User: My target is an endonuclease/exonuclease/phosphatase family protein from Micromonosporaceae: MEGAAGGSHLDDVPGRTGRTGLLDVEPALATLSARIRIGSWNVREGIPHPASSPDSRPQALREIVRLVHEHAIDVLALQEVDFTAEGESEILLALLAQTELQYAATLPLSESSFESGGRAGVAVVSRHPVGAIDSFYLRNPRLSVGAGQDRLTLHDKGAVTCTIDFGLDRLSVVSFHSFPFHRFGHSAQEPGFKSIWDGIGRTLSRLDGRRLVLCGDFNTEDRGVILNSLSFPMTTTFSGRPTHNGKGFDDVLYSPDFAPVNRAQLIPNFSDHSLCLAELALCR

My starting design is a 91-residue minibinder: MEVEIESTPKEGESKSIHVTVDPDGDGEKKPVKVVYKYAKVEIDGKEKKKLTVQYQIGGSNIIQAFELEDEDLEILDDNTVKIKFKFKLIF

This is the structural model for those sequences.
């Protein structure tokens, strides 16, 4: 893809034009930072909390579409997206049909909590063209609790990554969903799980750490488990702010190439997770 | 690679075509099923006609949506259109 705009340049022949004011502002306009509004959102398969029936999904779909419009969202990194056995998603179809988000990269992860035969997974949904799509599953330690029909086993988790073409710039976005160790009587920081986080960090460090936004439901308040495993620095947006049941599990992490523009927002909605919305300017 | 959909779908009907791609550029061609759906949506009081396509190449799952223009379709009745539409696969 050729991204070079031929510099259509005003004629600078002296005395031909009265464009002194235009010439004076040209350098400032050429250096204006691009801005992107990007959210992380665990959407609970589009089923309003505390409901458990897919019959309630149409209400959630309307709210998802409304919030995208209301907040002018450019990119959504979604967790717990609803997938059928055939790989279709009502959430993604509603977004693609009814908003300016026109591209999606997806990874179905594990058995749905609400629909037999369905799956829950992750996605990046974008107003801008996507490319270089990749994905991975986390190394699953196969935890379980309970017995009989009440047995809970640790579902597969993972991430989808893609690039997004944004004018003349290209950025990388990740939608990440990790294990809920706490629901199995464990802590994410336990030494026995360090190799899992280190493996995640090595995989994500293949992204060169430039122009990167890492969104996710980390299922832990300790950002150190991921920040310390990466080979490059990232900044948190929502560390210490509650996003789910009083816990700060969700975040939008960004590389040093970005600066936050406005106050980041936690937006309540039908899900048991807040929508975590950041506006980032790409620094040149 | 460019793909053309020429079809007479009803609104909401899920249909598919099969195409052959060389995703690695090595001459080994692989089949890809492209699932598509035509829908009418109302945005800001205006009706828009959308085509959503979904496919998988090399383990990557892609969905794209397009707004259809008058040149892409012929309206046959309230629920049925004849479409002829080209798009590029991402891989």
């Amino acid at each position: 893809m050729e991204g070079a705009a031929g510099g259509s340049h005003l004629d600078d022949v002296p005395g031909r034009t009265g464009r002194t004011g235009l010439l004076d502002v040209e350098p400032a306009l050429a250096t204006l930072s691009a801005r992107i509004r990007i959210g992380s959102w665990n959407v609970r398969e589009g089923i309003p909390h505390p409901a458990s029936s897919p019959d309630s999904r149409p209400q959630a779909l309307r709210e998802i579409v409304r919030l995208v419009h209301e907040h002018a969202i450019d990119v959504l990194a979604l967790q717990e997206v609803d997938f059928t056995a055939e790989g279709e998603s009502e959430i993604l179809l509603a977004l693609l049909a009814q908003t300016e988000l026109q591209y999606a990269a997806t990874l179905p992860l594990s058995e749905s909590s609400f629909e037999s035969g369905g799956r829950a997974g992750v996605a990046v949904v974008s107003r801008h063209p996507v490319g270089a799509i990749d994905s991975f599953y986390l190394r699953n330690p196969r935890l379980s609790v309970g017995a009989g029909q009440d047995r809970l086993t640790l579902h597969d988790k993972g991430a989808v990554t893609c690039t997004i073409d944004f004018g003349l710039d290209r950025l990388s976005v990740v939608s990440f969903h990790s294990f809920p160790f706490h629901r199995f009587g464990h802590s994410a920081q336990e030494p026995g799980f360090k190799s899992i986080w280190d493996g995640i960090g090595r995989t994500l460090s293949r992204l060169d750490g430039r122009r990167l936004v890492l969104c996710g439901d980390f299922n832990t308040e300790d950002r150190g488990v991921i920040l310390n495993s990466l080979s490059f620095p990232m900044t948190t947006t929502f560390s210490g702010r509650p996003t789910h049941n009083g816990k700060g599990f969700d975040d939008v992490l960004y590389s040093p190439d970005f600066a936050p523009v406005n106050r980041a927002q936690l937006i309540p909605n039908f899900s048991d997770h807040s929508l975590c919305l950041a506006e980032l300017a790409l620094c040149r | 690679m460019e793909v053309e959909i020429e079809s007479t779908p009803k609104e909401g009907e899920s249909k598919s075509i099969h195409v052959t791609v060389d995703p690695d550029g090595d001459g080994e061609k692989k089949p890809v099923k492209v699932v598509y759906k035509y829908a009418k949506v109302e945005i800001d009081g205006k009706e828009k006609k959308k085509l959503t396509v979904q496919y998988q190449i090399g383990g990557s799952n892609i969905i794209q949506a397009f707004e259809l223009e008058d040149e892409d379709l012929e309206i046959l009745d309230d629920n049925t259109v004849k479409i002829k539409f080209k798009f590029k696969l991402i891989f």

Where does it sit?

Model: Binder strand 5 pairs with the target strand spanning Q102 to T106, while binder strands 3 and 4 meet the target helix around L93, L96 and A97. All structures and outcomes here are computed predictions, with nothing measured experimentally.

User: Binder K50 hydrogen-bonds to target L96's backbone, N61 pairs with target T106, and loop residue I90 grazes target Y103 and V130. Could K50S+N61I+I90N boost affinity?

Model: No, predicted binding falls sharply, and the binder finds no reliable placement. This trial alone cannot assign blame among the three substitutions.

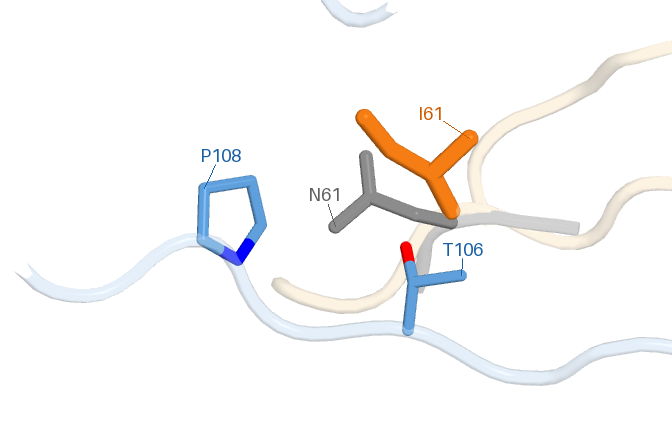
Binder N61I is shown with target T106 and P108, the old side chain in gray, the new in orange and target residues in blue. These views use one predicted model apiece and draw its polar contacts as dashes; the discussion ignores those that don't recur across predictions.

User: Does K50T alone, replacing the lysine that reaches target L96, improve binding?

Model: No, it is predicted to make binding far worse, with no convincing pose. Threonine is probably too short to reach that backbone oxygen.

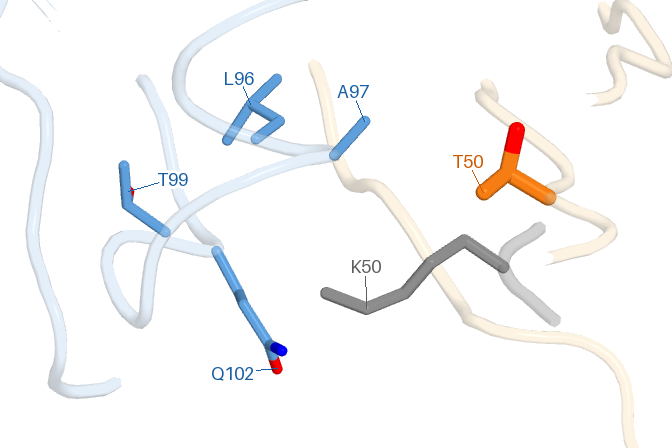
Binder K50T is shown with target L96, A97, T99 and Q102.

User: On binder strand 5, I63 nestles against target L92, L96 and A104. Does binding survive I63W intact?

Model: No, modelled binding weakens greatly, and no dependable complex emerges. Tryptophan is likely too bulky for this hydrophobic space between helix and strand.

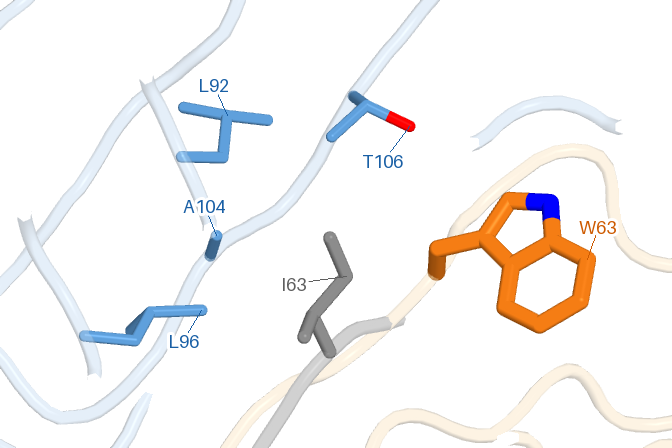
Binder I63W is overlaid on the earlier pose, with target L92, L96, A104 and T106.

User: Tell me if K50R, which keeps a positive charge at the position bonding to target L96, compromises binding.

Model: Yes, predicted binding is compromised. Arginine retains that bond and touches target A97, while binder N61 rearranges a hydrogen bond with target T106. These contacts don't readily explain the loss.

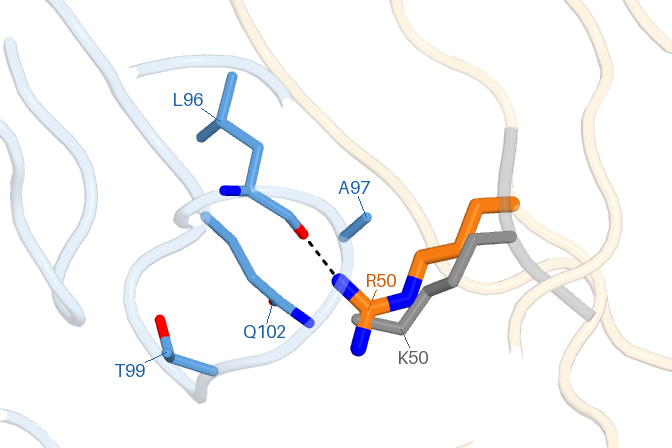
Binder K50R is shown with target L96, A97, T99 and Q102.

User: Binder Q64, on strand 5, only brushes target Q102 and Y103. Is the Q64N variant predicted to bind more strongly?

Model: No, it is predicted to bind far more weakly, without a settled pose. Such light contacts don't account for that, though asparagine's poorer fit in strands might.

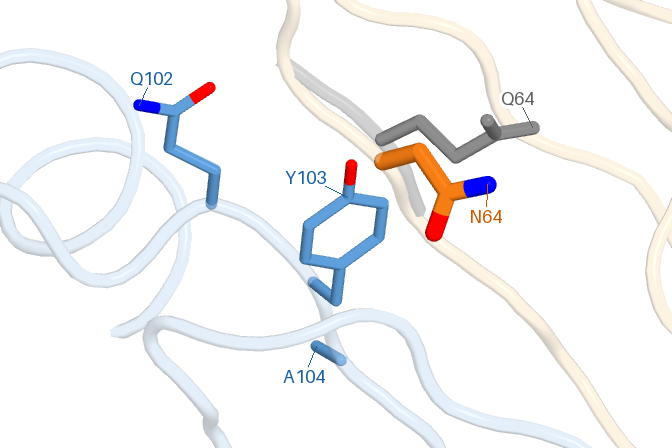
Binder Q64N is shown with target Q102, Y103 and A104.

User: On binder strand 3, I43 rests against target Q98. Could I43H boost affinity?

Model: Yes, it is expected to boost binding, and this variant becomes the current lead. Histidine meets target H69 instead, and binder Q64 settles against target Y103. Either contact may contribute.

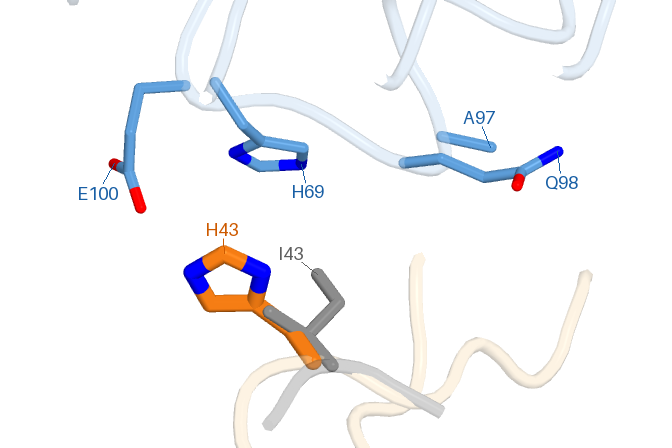
Binder I43H is shown with target H69, A97, Q98 and E100.

User: In the current lead, I63 touches target L92, L96, A104 and T106. Does I63W improve binding here?

Model: No, predicted binding is again far worse, with no trustworthy placement. The space presumably remains too tight for tryptophan.

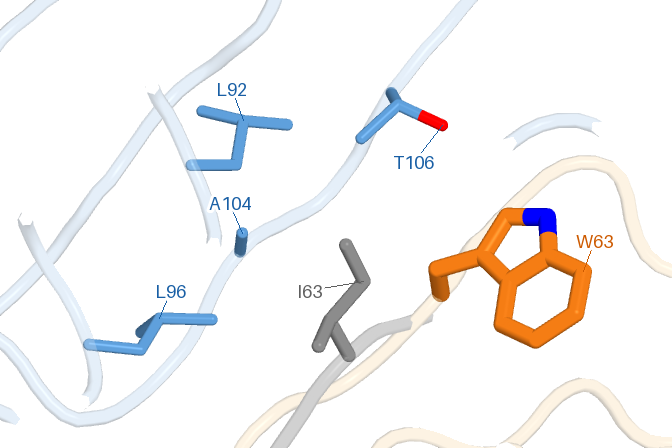
Binder I63W is superimposed on the earlier pose, with target L92, L96, A104 and T106.

User: Binder Q54, on strand 4, hydrogen-bonds to the backbone of target loop residue G87. Does binding survive Q54Y intact?

Model: No, it weakens in the prediction. Tyrosine merely skims target L93, so the ring apparently gives up a hydrogen bond for little packing.

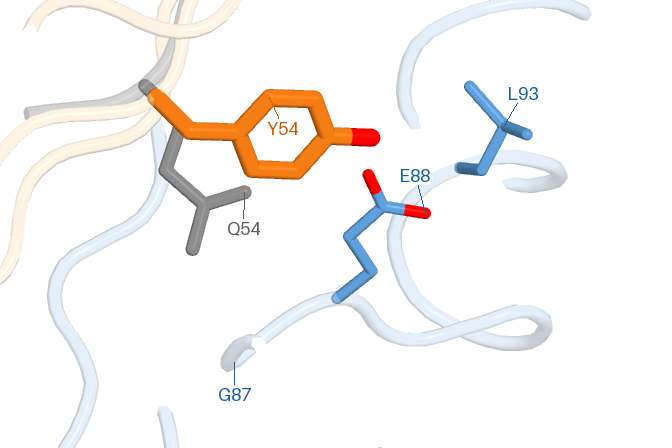
Binder Q54Y is shown with target G87, E88 and L93.

User: Binder K50 now bonds to target Q102 as well as target L96's backbone. Tell me if K50R compromises binding here.

Model: Yes, modelled binding is severely compromised, and the pose becomes uncertain. Charge alone seems insufficient: arginine's broad, flat tip may fit less well than lysine's compact amine.

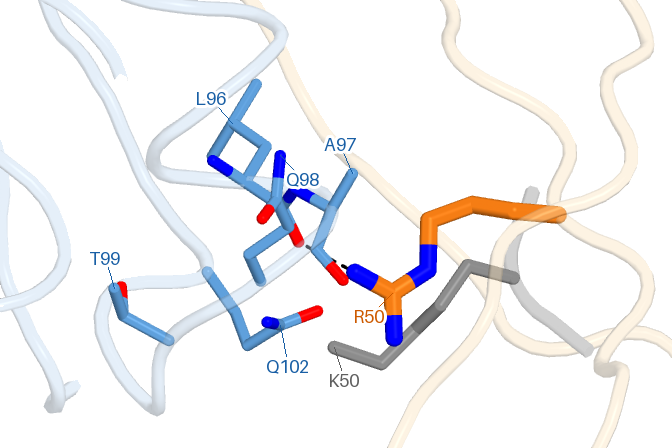
Binder K50R is shown with target L96, A97, Q98, T99 and Q102.

User: Binder N61 pairs with target T106, I63 contacts target L92, L96, A104 and T106, and Q64 leans on target Y103. Is N61S+I63V+Q64E predicted to bind more strongly?

Model: No, its computed binding is much weaker. Strand pairing and the target Y103 contact persist, but valine packs only against target L96, and binder S60 moves its hydrogen bond from target I133 to S135. Thinner packing or the added charge could matter, but no substitution is isolated.

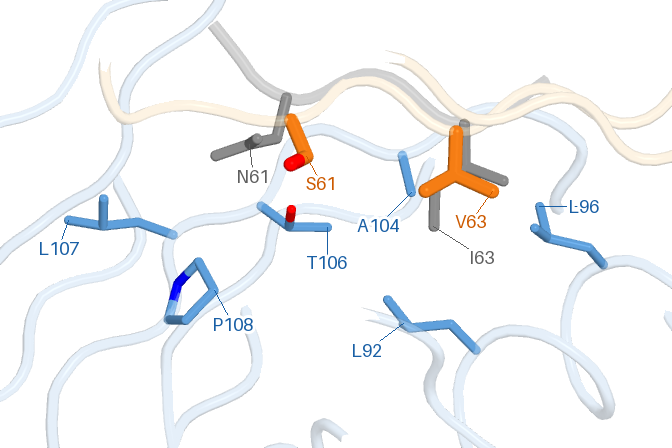
Binder I63V and N61S are shown with target L92, L96, A104, T106, L107 and P108.

User: On binder strand 4, T52 scarcely reaches target L93 and L96. Could T52I boost affinity?

Model: Yes, predicted binding rises greatly, making I43H+T52I the current lead. Isoleucine presses against target L93, L96 and A97, a nonpolar helix face that probably suits it better than threonine's hydroxyl. Binder K37 also gains contact with target L93, and K50 bonds to target A97's backbone.

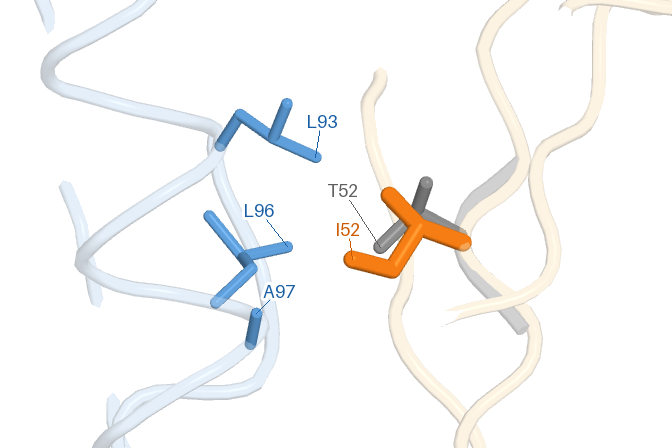
Binder T52I is shown with target L93, L96 and A97.

User: Binder S60, on strand 5, touches target I133 and hydrogen-bonds to its backbone. Does S60V improve binding?

Model: No, the prediction is roughly neutral, so the current lead stays. Valine still touches target I133, and nonpolar contact may offset the lost bond.

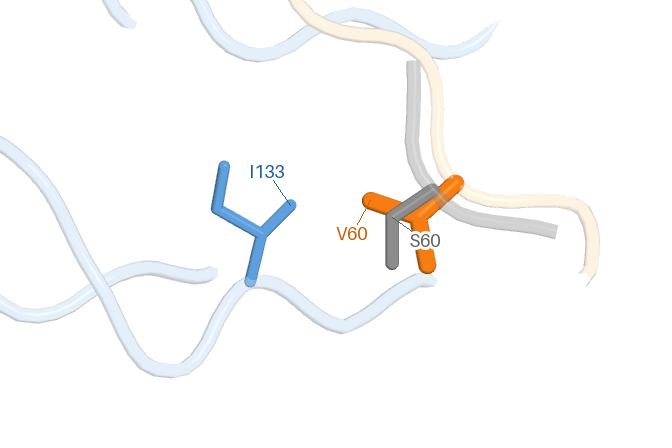
Binder S60V is shown with target I133.

User: Binder N61 holds target T106 through both backbone and side chain. Does binding survive N61I alone?

Model: Yes, predicted binding is intact but no better, so the current lead stands. Isoleucine keeps the backbone pairing and reaches target G87 and P108. That may balance losing asparagine's side-chain bond and binder S60's hold on target I133.

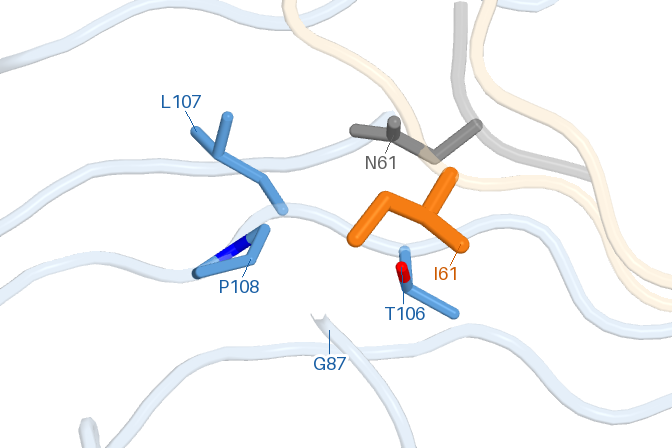
Binder N61I is shown with target G87, T106, L107 and P108.

User: Binder H43, S60 and N61 contact target H69, I133 and T106, respectively. Tell me if H43I+S60V+N61I compromises binding.

Model: It doesn't; it strengthens predicted binding, and this becomes the current lead. Binder I43 returns to target Q98, V60 and I90 lie against target I133, and I61 reaches target F83 alongside G87 and P108. The neighboring hydrophobic side chains may cooperate, since each is neutral alone, but the reversion's share is unresolved.

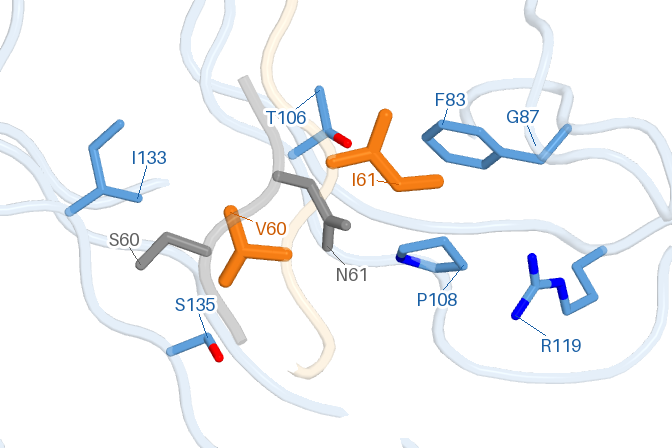
Binder N61I and S60V are shown with target F83, G87, T106, P108, R119, I133 and S135.

User: With binder I43 back against target Q98, is the I43E variant predicted to bind more strongly?

Model: No, its predicted binding is comparable, and it isn't carried forward. Glutamate sits near the like charge of target E100, so this position may be exposed enough for water to soften the repulsion.

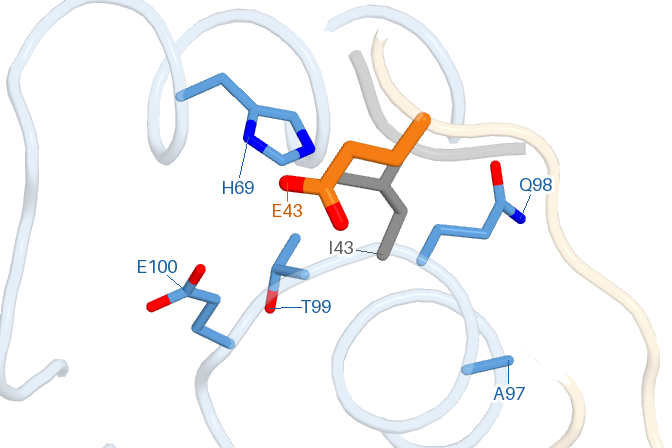
Binder I43E is shown with target H69, A97, Q98, T99 and E100.

User: Binder K50 now bonds to the backbones of target L96, A97 and T99. Could K50A boost affinity?

Model: No, it is expected to reduce binding drastically. Alanine makes no lasting contact, the binder shifts, and its I52 and I63 lose their packing against target A97 and A104, respectively. Lysine probably anchors the pose by capping backbone oxygens at the helix's end.

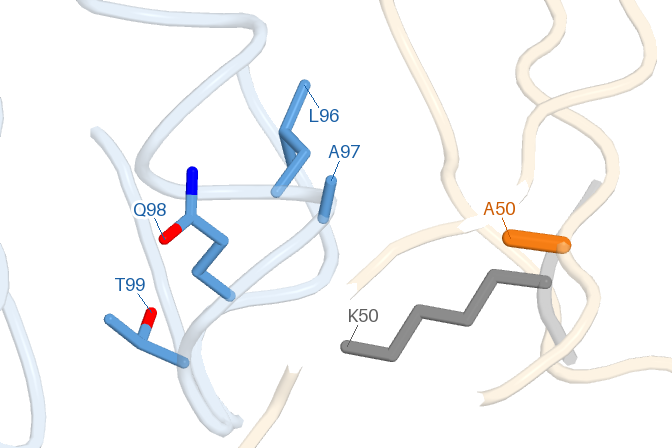
Binder K50A is shown with target L96, A97, Q98 and T99.

User: Binder I63 sits against target L92, L96 and A104. Does I63V alone improve binding?

Model: No, modelled binding stays about level, leaving the current lead in place. Valine loses target L92 but keeps L96, A104 and the strand pairing, which apparently suffices. The earlier loss with N61S+I63V+Q64E may therefore reflect the other substitutions or the different background.

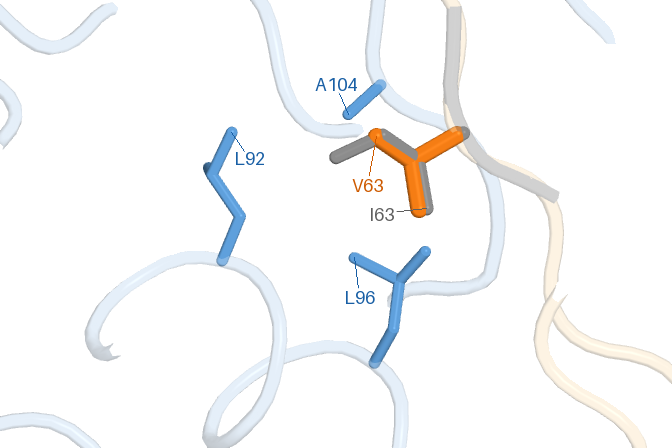
Binder I63V is shown with target L92, L96 and A104.

User: Which design ranks highest overall?

Model: The T52I+S60V+N61I variant does, with a confidently modelled interface and far better predicted binding than the start: MEVEIESTPKEGESKSIHVTVDPDGDGEKKPVKVVYKYAKVEIDGKEKKKLIVQYQIGGVIIIQAFELEDEDLEILDDNTVKIKFKFKLIF

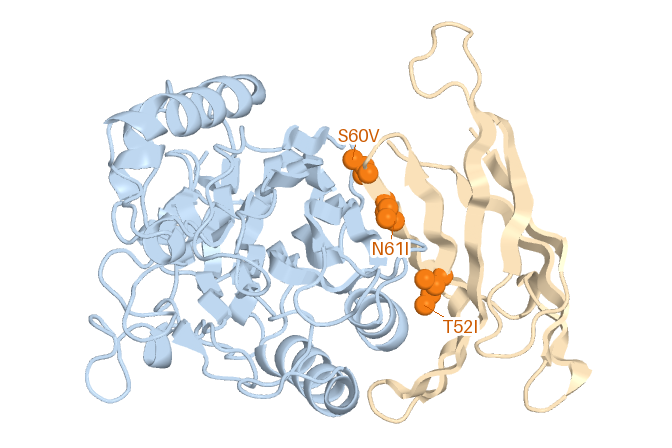
The whole complex shows the target in pale blue and the binder in pale orange, with side chains that differ from the start as orange spheres.

User: What does this target want from a binder?

Model: The predictions favor a paired strand flanked by branched hydrophobic side chains. Binder positions 61, 63 and 65 pair with target T106, A104 and Q102. Position 63 suits isoleucine, or valine in the best design, and isoleucine at 52, against the target helix, gives the largest single predicted gain. Valine at 60 and isoleucine at 61 are favored in combination, alongside I43, while position 43 itself tolerates varied chemistry.

They also favor polar side chains that reach the target's backbone: lysine at binder position 50 for the helix end, and glutamine at 54 for the loop. They disfavor shorter residues or arginine at 50, tyrosine at 54, tryptophan at 63 and asparagine at 64.